The target is a protein adenylyltransferase from Methanobacteriaceae.

Target sequence: MESITSILNQEKIIFAYLHGSFLKENFRDIDLAIYLEKKLDKKEALHLEFEIESELENAIHFPVDVRILNHSPLSFRYNVFKEGTLLFSKDELTRSDFISLTMVMYHDFNFYRKRYMKEALGLEI

Starting binder sequence: EFSESLEMALDMMEKILVRFGGNPKDREQAIRKAERLLRRFAEDDGDDDEVELAKSFVRKAIKKLRQ

All structures and binding effects described here are computational predictions, not measurements.

With binder Phe57 to Tyr introduced, predicted affinity for the target rises. Neither ring makes a lasting target contact from this position in helix 3. Elsewhere, binder Gln29 comes to rest against target Pro63 and binder Arg19 loses a hydrogen bond to the backbone of target Ser54, but these shifts do not clearly explain the gain. This mutant becomes the template, the best design so far, on which further mutations are made.

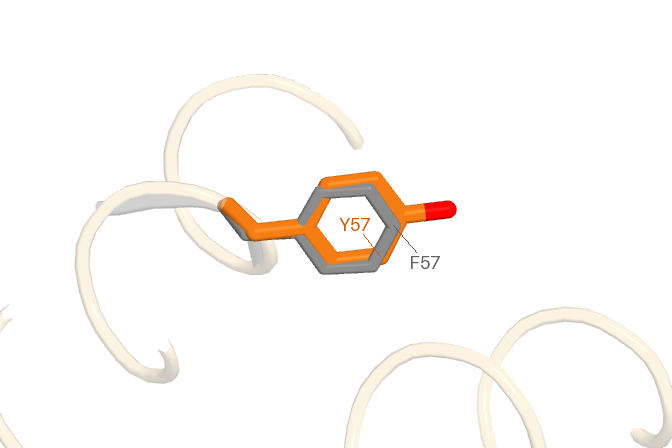
Phe57 to Tyr, with no target residue near enough to draw; close-ups show old side chains in gray, new ones in orange and target residues in blue. Throughout, dashed lines are the polar contacts of just the one model drawn; a bond that most other predictions lack is treated as absent in the text.

Modelled together, Arg19 to Val and Gln29 to Ser look like a downgrade. In helix 1, Arg19 lies against target Phe50 and Ser54, forms a salt bridge with Glu57 and hydrogen-bonds to Asn58, while Gln29 reaches the same glutamate from helix 2. The mutant adopts a different pose in which both replacements touch only target Phe50. The shorter side chains probably cannot sustain the polar network.

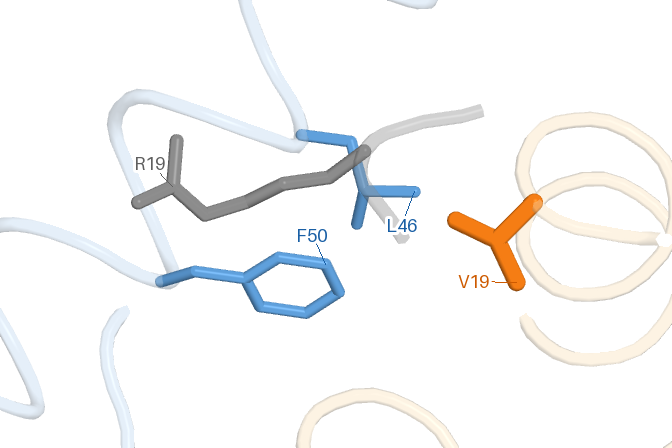
Arg19 to Val near target Leu46 and Phe50, with the old binder overlaid on the new pose.

Given Met8 to Ile and Asp11 to Glu, both in helix 1, affinity is expected to increase. Ile8 keeps methionine's contact with target Lys43 but not with Lys42. Glu11 preserves the hydrogen bond to target His47 and adds a salt bridge to Lys43, plausibly because its extra methylene extends the reach of the carboxylate. Binder Lys15 also pairs with target Glu51, and binder Phe20 meets target Phe50, although Gln29 leaves target Pro63. The mutations cannot be credited separately, and both join Tyr57 in the template.

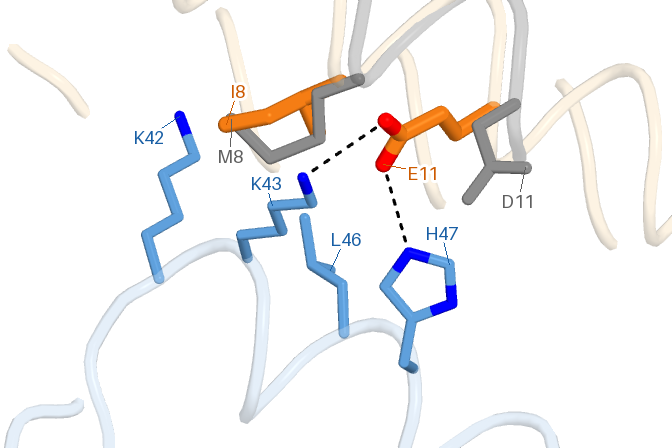
Met8 to Ile and Asp11 to Glu beside target Lys42, Lys43, Leu46 and His47.

For Ser5 to Pro with Val58 to Ile, computed affinity stays near that of the template. These positions, in helices 1 and 3, have no persistent target partner before or after. Binder Leu37 gains a contact with target Leu46 without evident benefit, and neither mutation is kept.

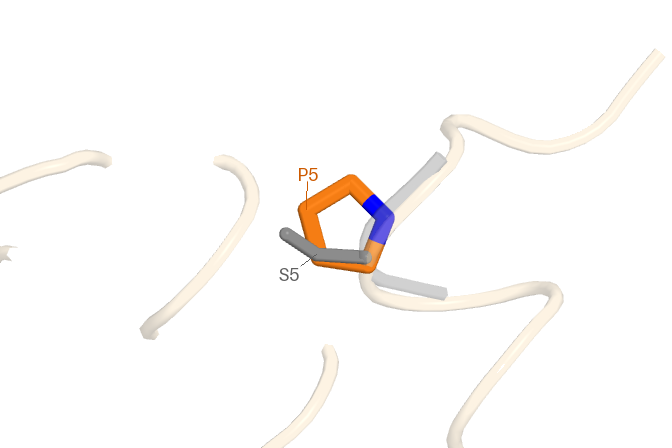
Ser5 to Pro, with no target residue close enough to show.

With Met12 to His introduced, predicted affinity falls sharply. From helix 1, methionine fits against target Leu46, His47 and Phe50, a largely hydrophobic patch suited to a flexible, nonpolar chain. A rigid, polar imidazole is probably a poor substitute, though the mutant cannot be placed reliably enough to say what it touches.

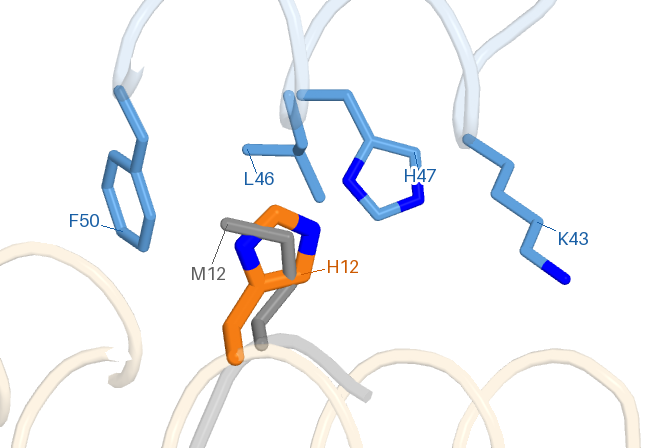
Met12 to His among target Lys43, Leu46, His47 and Phe50.

In the model, Arg19 to His with Arg36 to Val looks like a major downgrade. His19 still touches target Phe50 but gives up Ser54, Glu57 and Asn58. In helix 2, Arg36 forms salt bridges with target Glu53 and Asp65 and a hydrogen bond to the Val66 backbone, whereas valine only grazes Asp65. The pose shifts, and binder Gln29 loses its bond to target Glu57. Removing long cations from this acidic surface is the likely cost.

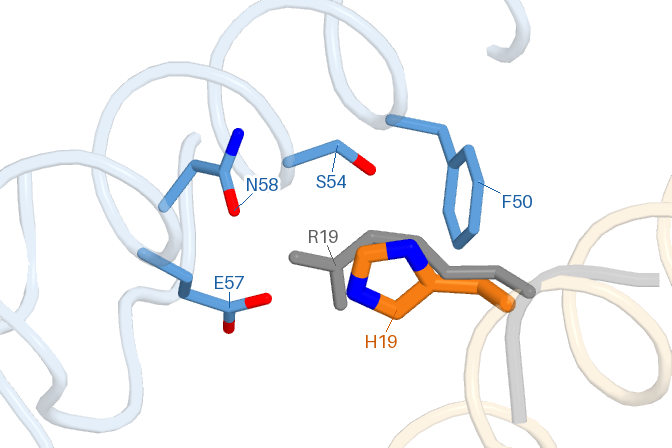
Arg19 to His beside target Phe50, Ser54, Glu57 and Asn58.

Given Glu11 to Leu and Lys15 to Arg, affinity is expected to decrease greatly. In the template, these helix 1 residues both hydrogen-bond to target His47, and they pair with target Lys43 and Glu51, respectively. Leucine cannot replace a carboxylate, and arginine may fit less well where lysine lies against target His47 and Phe50. No dependable pose emerges to distinguish these explanations.

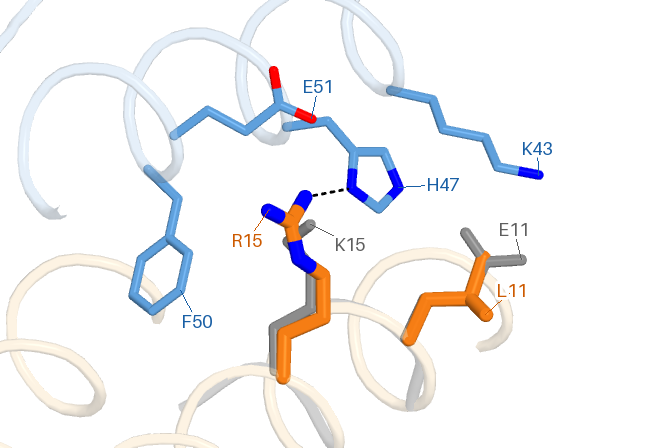
Glu11 to Leu and Lys15 to Arg with target Lys43, His47, Phe50 and Glu51.

For Arg36 to Gln alone, computed affinity is far below that of the template. Glutamine still reaches target Glu53 and Asp65, but hydrogen bonds replace the salt bridges, and the bond to the Val66 backbone disappears. Binder Phe20 also leaves target Phe50. New contacts from binder Leu37, Arg40 and Glu43 to target Leu46, Asp65 and Pro73, respectively, do not compensate. This acidic site appears to need positive charge as well as a hydrogen-bond donor.

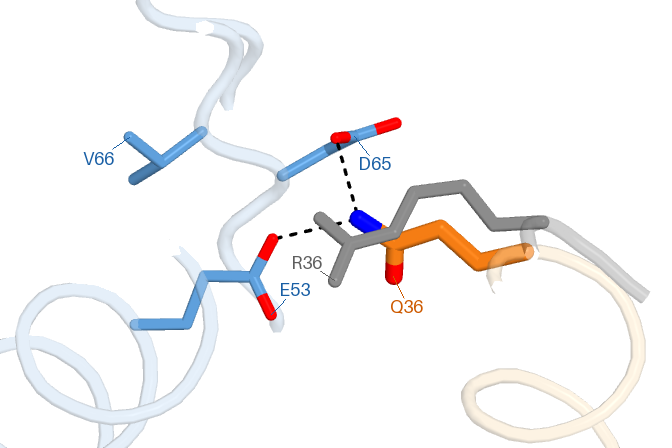
Arg36 to Gln facing target Glu53, Asp65 and Val66.

With Arg36 to Asn and Phe41 to Tyr introduced in helix 2, predicted affinity drops steeply. The binder's placement becomes uncertain. Phe41 has no regular target partner in the template, while asparagine lacks the charge and length with which Arg36 engages target Glu53 and Asp65. That reading agrees with the glutamine result, although the tyrosine may contribute.

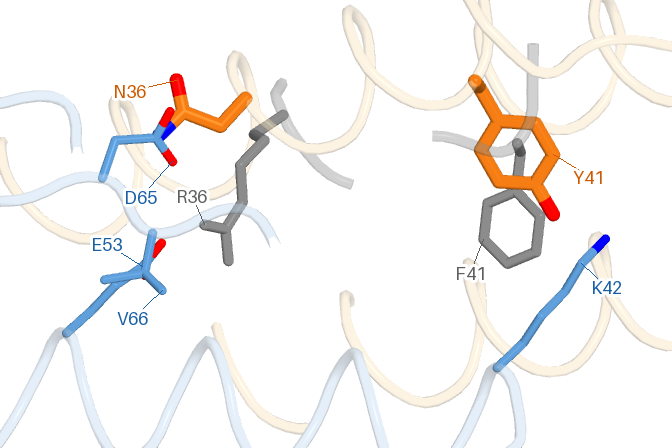
Arg36 to Asn and Phe41 to Tyr with target Lys42, Glu53, Asp65 and Val66.

When modelled, Arg39 to Gln looks about neutral. Neither side chain holds on to the target, and changes elsewhere, including a hydrogen bond from binder Arg32 to the backbone of target Arg28, bring no clear advantage. The substitution that is costly at position 36 is thus tolerated one helical turn away, presumably because it breaks no salt bridge to the target. The template keeps Arg39.

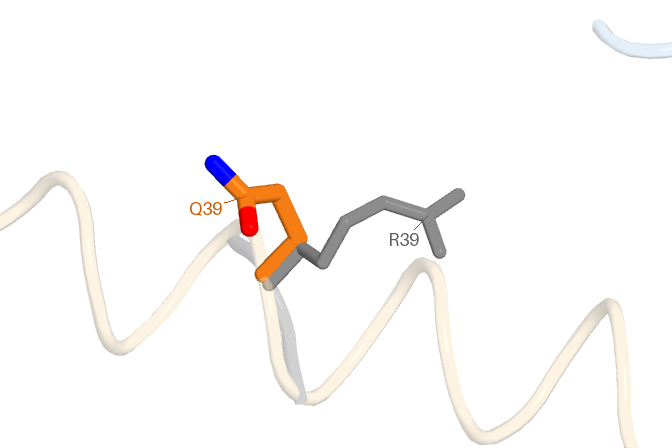
Arg39 to Gln, with no target residue within drawing range.

Given Arg19 to His and Phe20 to Arg, a large decrease in affinity is expected. Both original residues lie against target Phe50, and Arg19 also bonds to target Ser54, Glu57 and Asn58. The mutant has no trustworthy pose, but histidine probably falls short of those polar partners again, while Arg20 puts a charge in place of an aromatic contact.

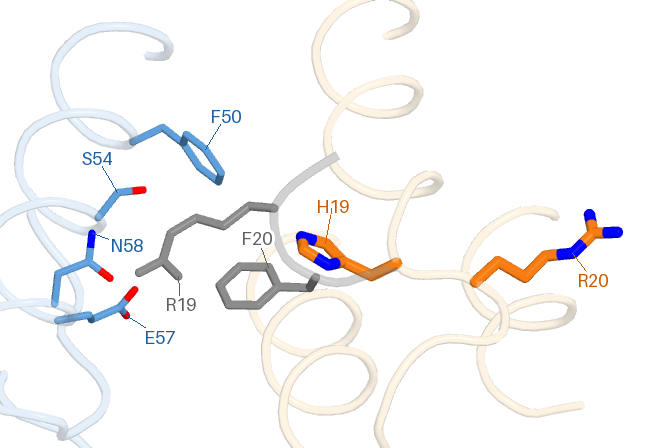
Arg19 to His and Phe20 to Arg, overlaid on the earlier pose, with target Phe50, Ser54, Glu57 and Asn58.

For Lys33 to Arg with Arg40 to Lys, both in helix 2, computed affinity is greatly diminished. Lys33 normally bridges target Glu53 and Glu57 and bonds to the Val64 backbone. Arg40 pairs with target Glu49 and rests against Leu46 and the like-charged Arg67. The exchange conserves charge yet leaves the binding geometry unresolved, suggesting that side-chain shape matters at one or both positions.

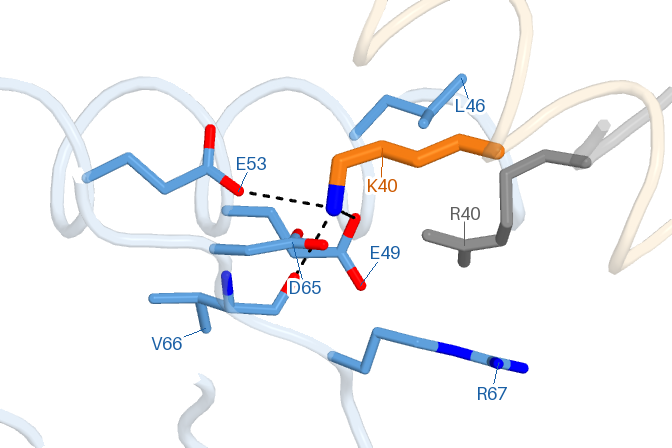
Arg40 to Lys amid target Leu46, Glu49, Glu53, Asp65, Val66 and Arg67.

With Glu11 to Trp and Glu43 to Asp introduced, predicted affinity falls a long way. Tryptophan lies against target Lys43 and His47 without the glutamate's salt bridge or hydrogen bond, and binder Lys15 loses its pairing with target Glu51. Asp43, in helix 2, retains the salt bridge to target Arg67. The contacts therefore point toward position 11, though its effect is not isolated.

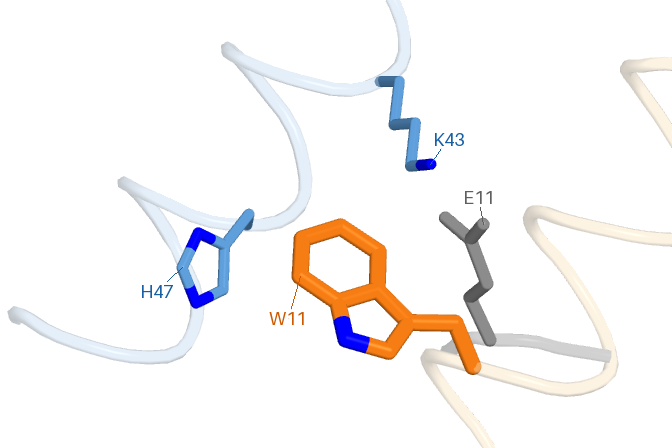
Glu11 to Trp against target Lys43 and His47.

Modelled by itself, Val58 to Ile appears to make little difference. This helix 3 position still has no stable contact with the target. Binder Leu37 gains target Leu46, while binder Lys15 and Phe20 lose their links to target Glu51 and Phe50, suggesting that those links are not indispensable. The mutation is not carried forward.

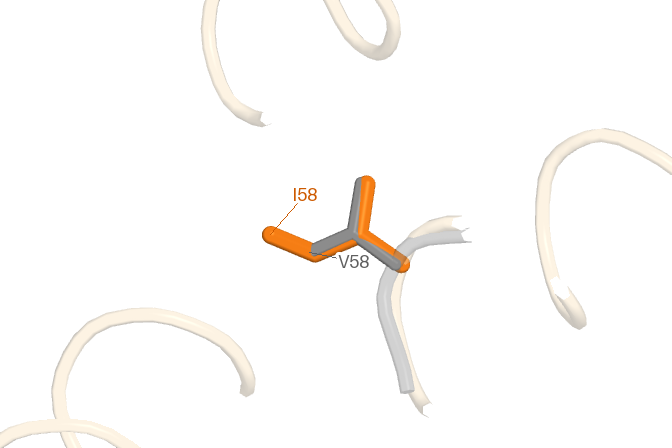
Val58 to Ile, with no target residue near enough to appear.

Given Ile16 to Leu and Asp44 to His, affinity is expected to decrease severely. Ile16 in helix 1 contacts target Phe50, and Asp44, in the loop after helix 2, forms a salt bridge with target Lys42. Altered branching may disturb the packing, and histidine removes the negative charge. With the mutant's position on the target uncertain, either could be responsible.

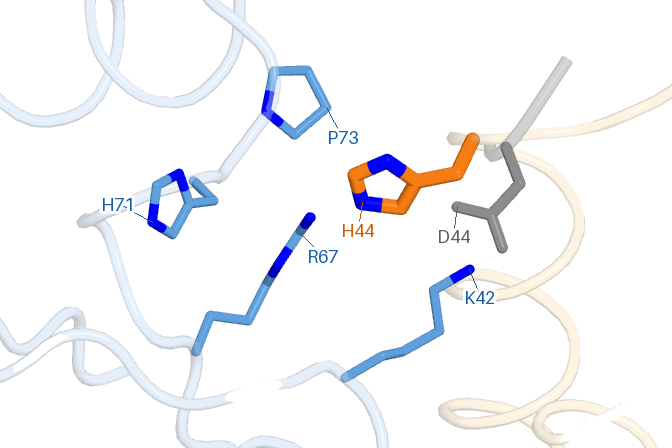
Asp44 to His near target Lys42, Arg67, His71 and Pro73.

For Arg32 to Tyr with Glu43 to Arg, computed affinity is much lower than in the template. Tyr32 adds hydrogen bonds to target Asp29 and Asp65 from a previously unengaged position in helix 2. Arg43, however, loses the salt bridge to target Arg67 and may be repelled by it. Any benefit from the new bonds seems to be outweighed.

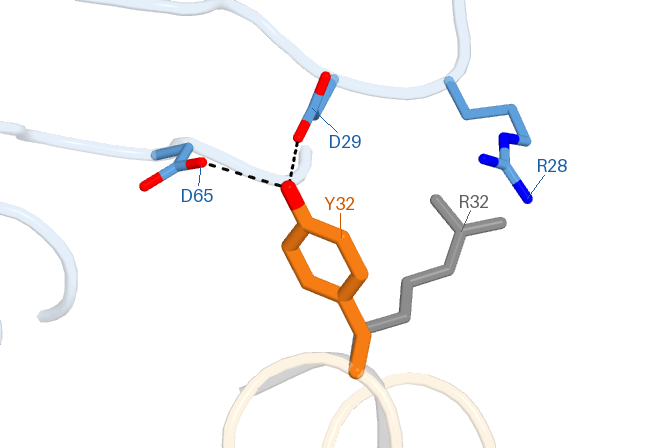
Arg32 to Tyr beside target Arg28, Asp29 and Asp65.

With Glu43 to Val introduced, predicted affinity falls. Valine cannot pair with target Arg67 and finds no other lasting partner. The neighboring binder Asp44 also loses its salt bridge to target Lys42, which instead hydrogen-bonds to the backbone of binder Arg40. This single mutation supports a role for an acid at the end of helix 2.

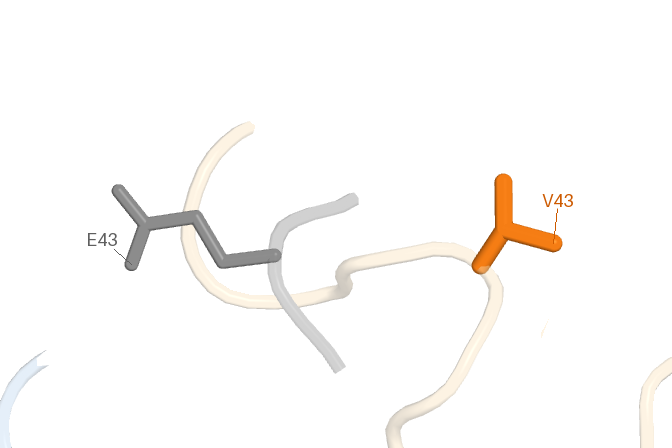
Glu43 to Val, with the old binder overlaid on the new pose and no target residue close enough to draw.

The best design overall carries Met8 to Ile, Asp11 to Glu and Phe57 to Tyr. It is predicted to bind far better than the starting binder, and its interface is modelled with confidence.

Final binder sequence: EFSESLEIALEMMEKILVRFGGNPKDREQAIRKAERLLRRFAEDDGDDDEVELAKSYVRKAIKKLRQ

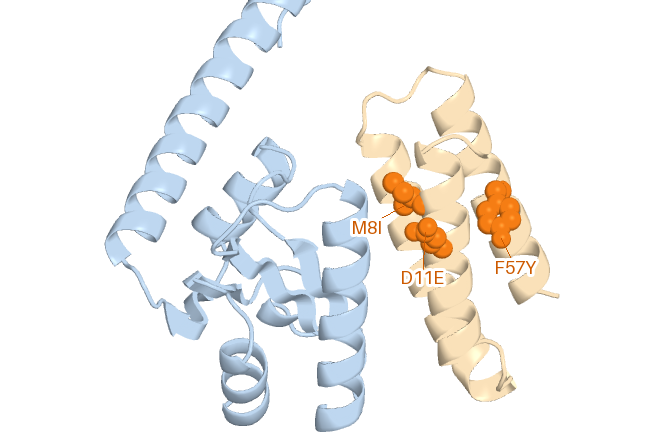
The final complex, with the target in pale blue, the binder in pale orange and the side chains changed from the start as orange spheres.

For this target, the predictions favor a hydrophobic center bordered by well-placed charges. At the center, binder Met12, Ile16 and Phe20 cover target Phe50, and position 12 prefers flexible, nonpolar methionine to histidine. Along helix 1, the favored arrangement has Ile8 and Glu11 at target Lys43, Glu11 and Lys15 at target His47, and a long, cationic Arg19 reaching target Ser54, Glu57 and Asn58. Tyrosine is preferred to phenylalanine at binder position 57, for reasons the contacts do not reveal.

In helix 2, the predictions favor Lys33, Arg36 and Arg40 opposite the target's acidic Glu49, Glu53, Glu57 and Asp65, with the clearest evidence for Arg36. Acids at binder positions 43 and 44 then complement target Arg67 and Lys42. The changes to avoid are those that neutralize or reverse these paired charges, shorten the interfacial arginines or put polar groups into the hydrophobic center, and even an exchange of lysine and arginine cannot be assumed harmless.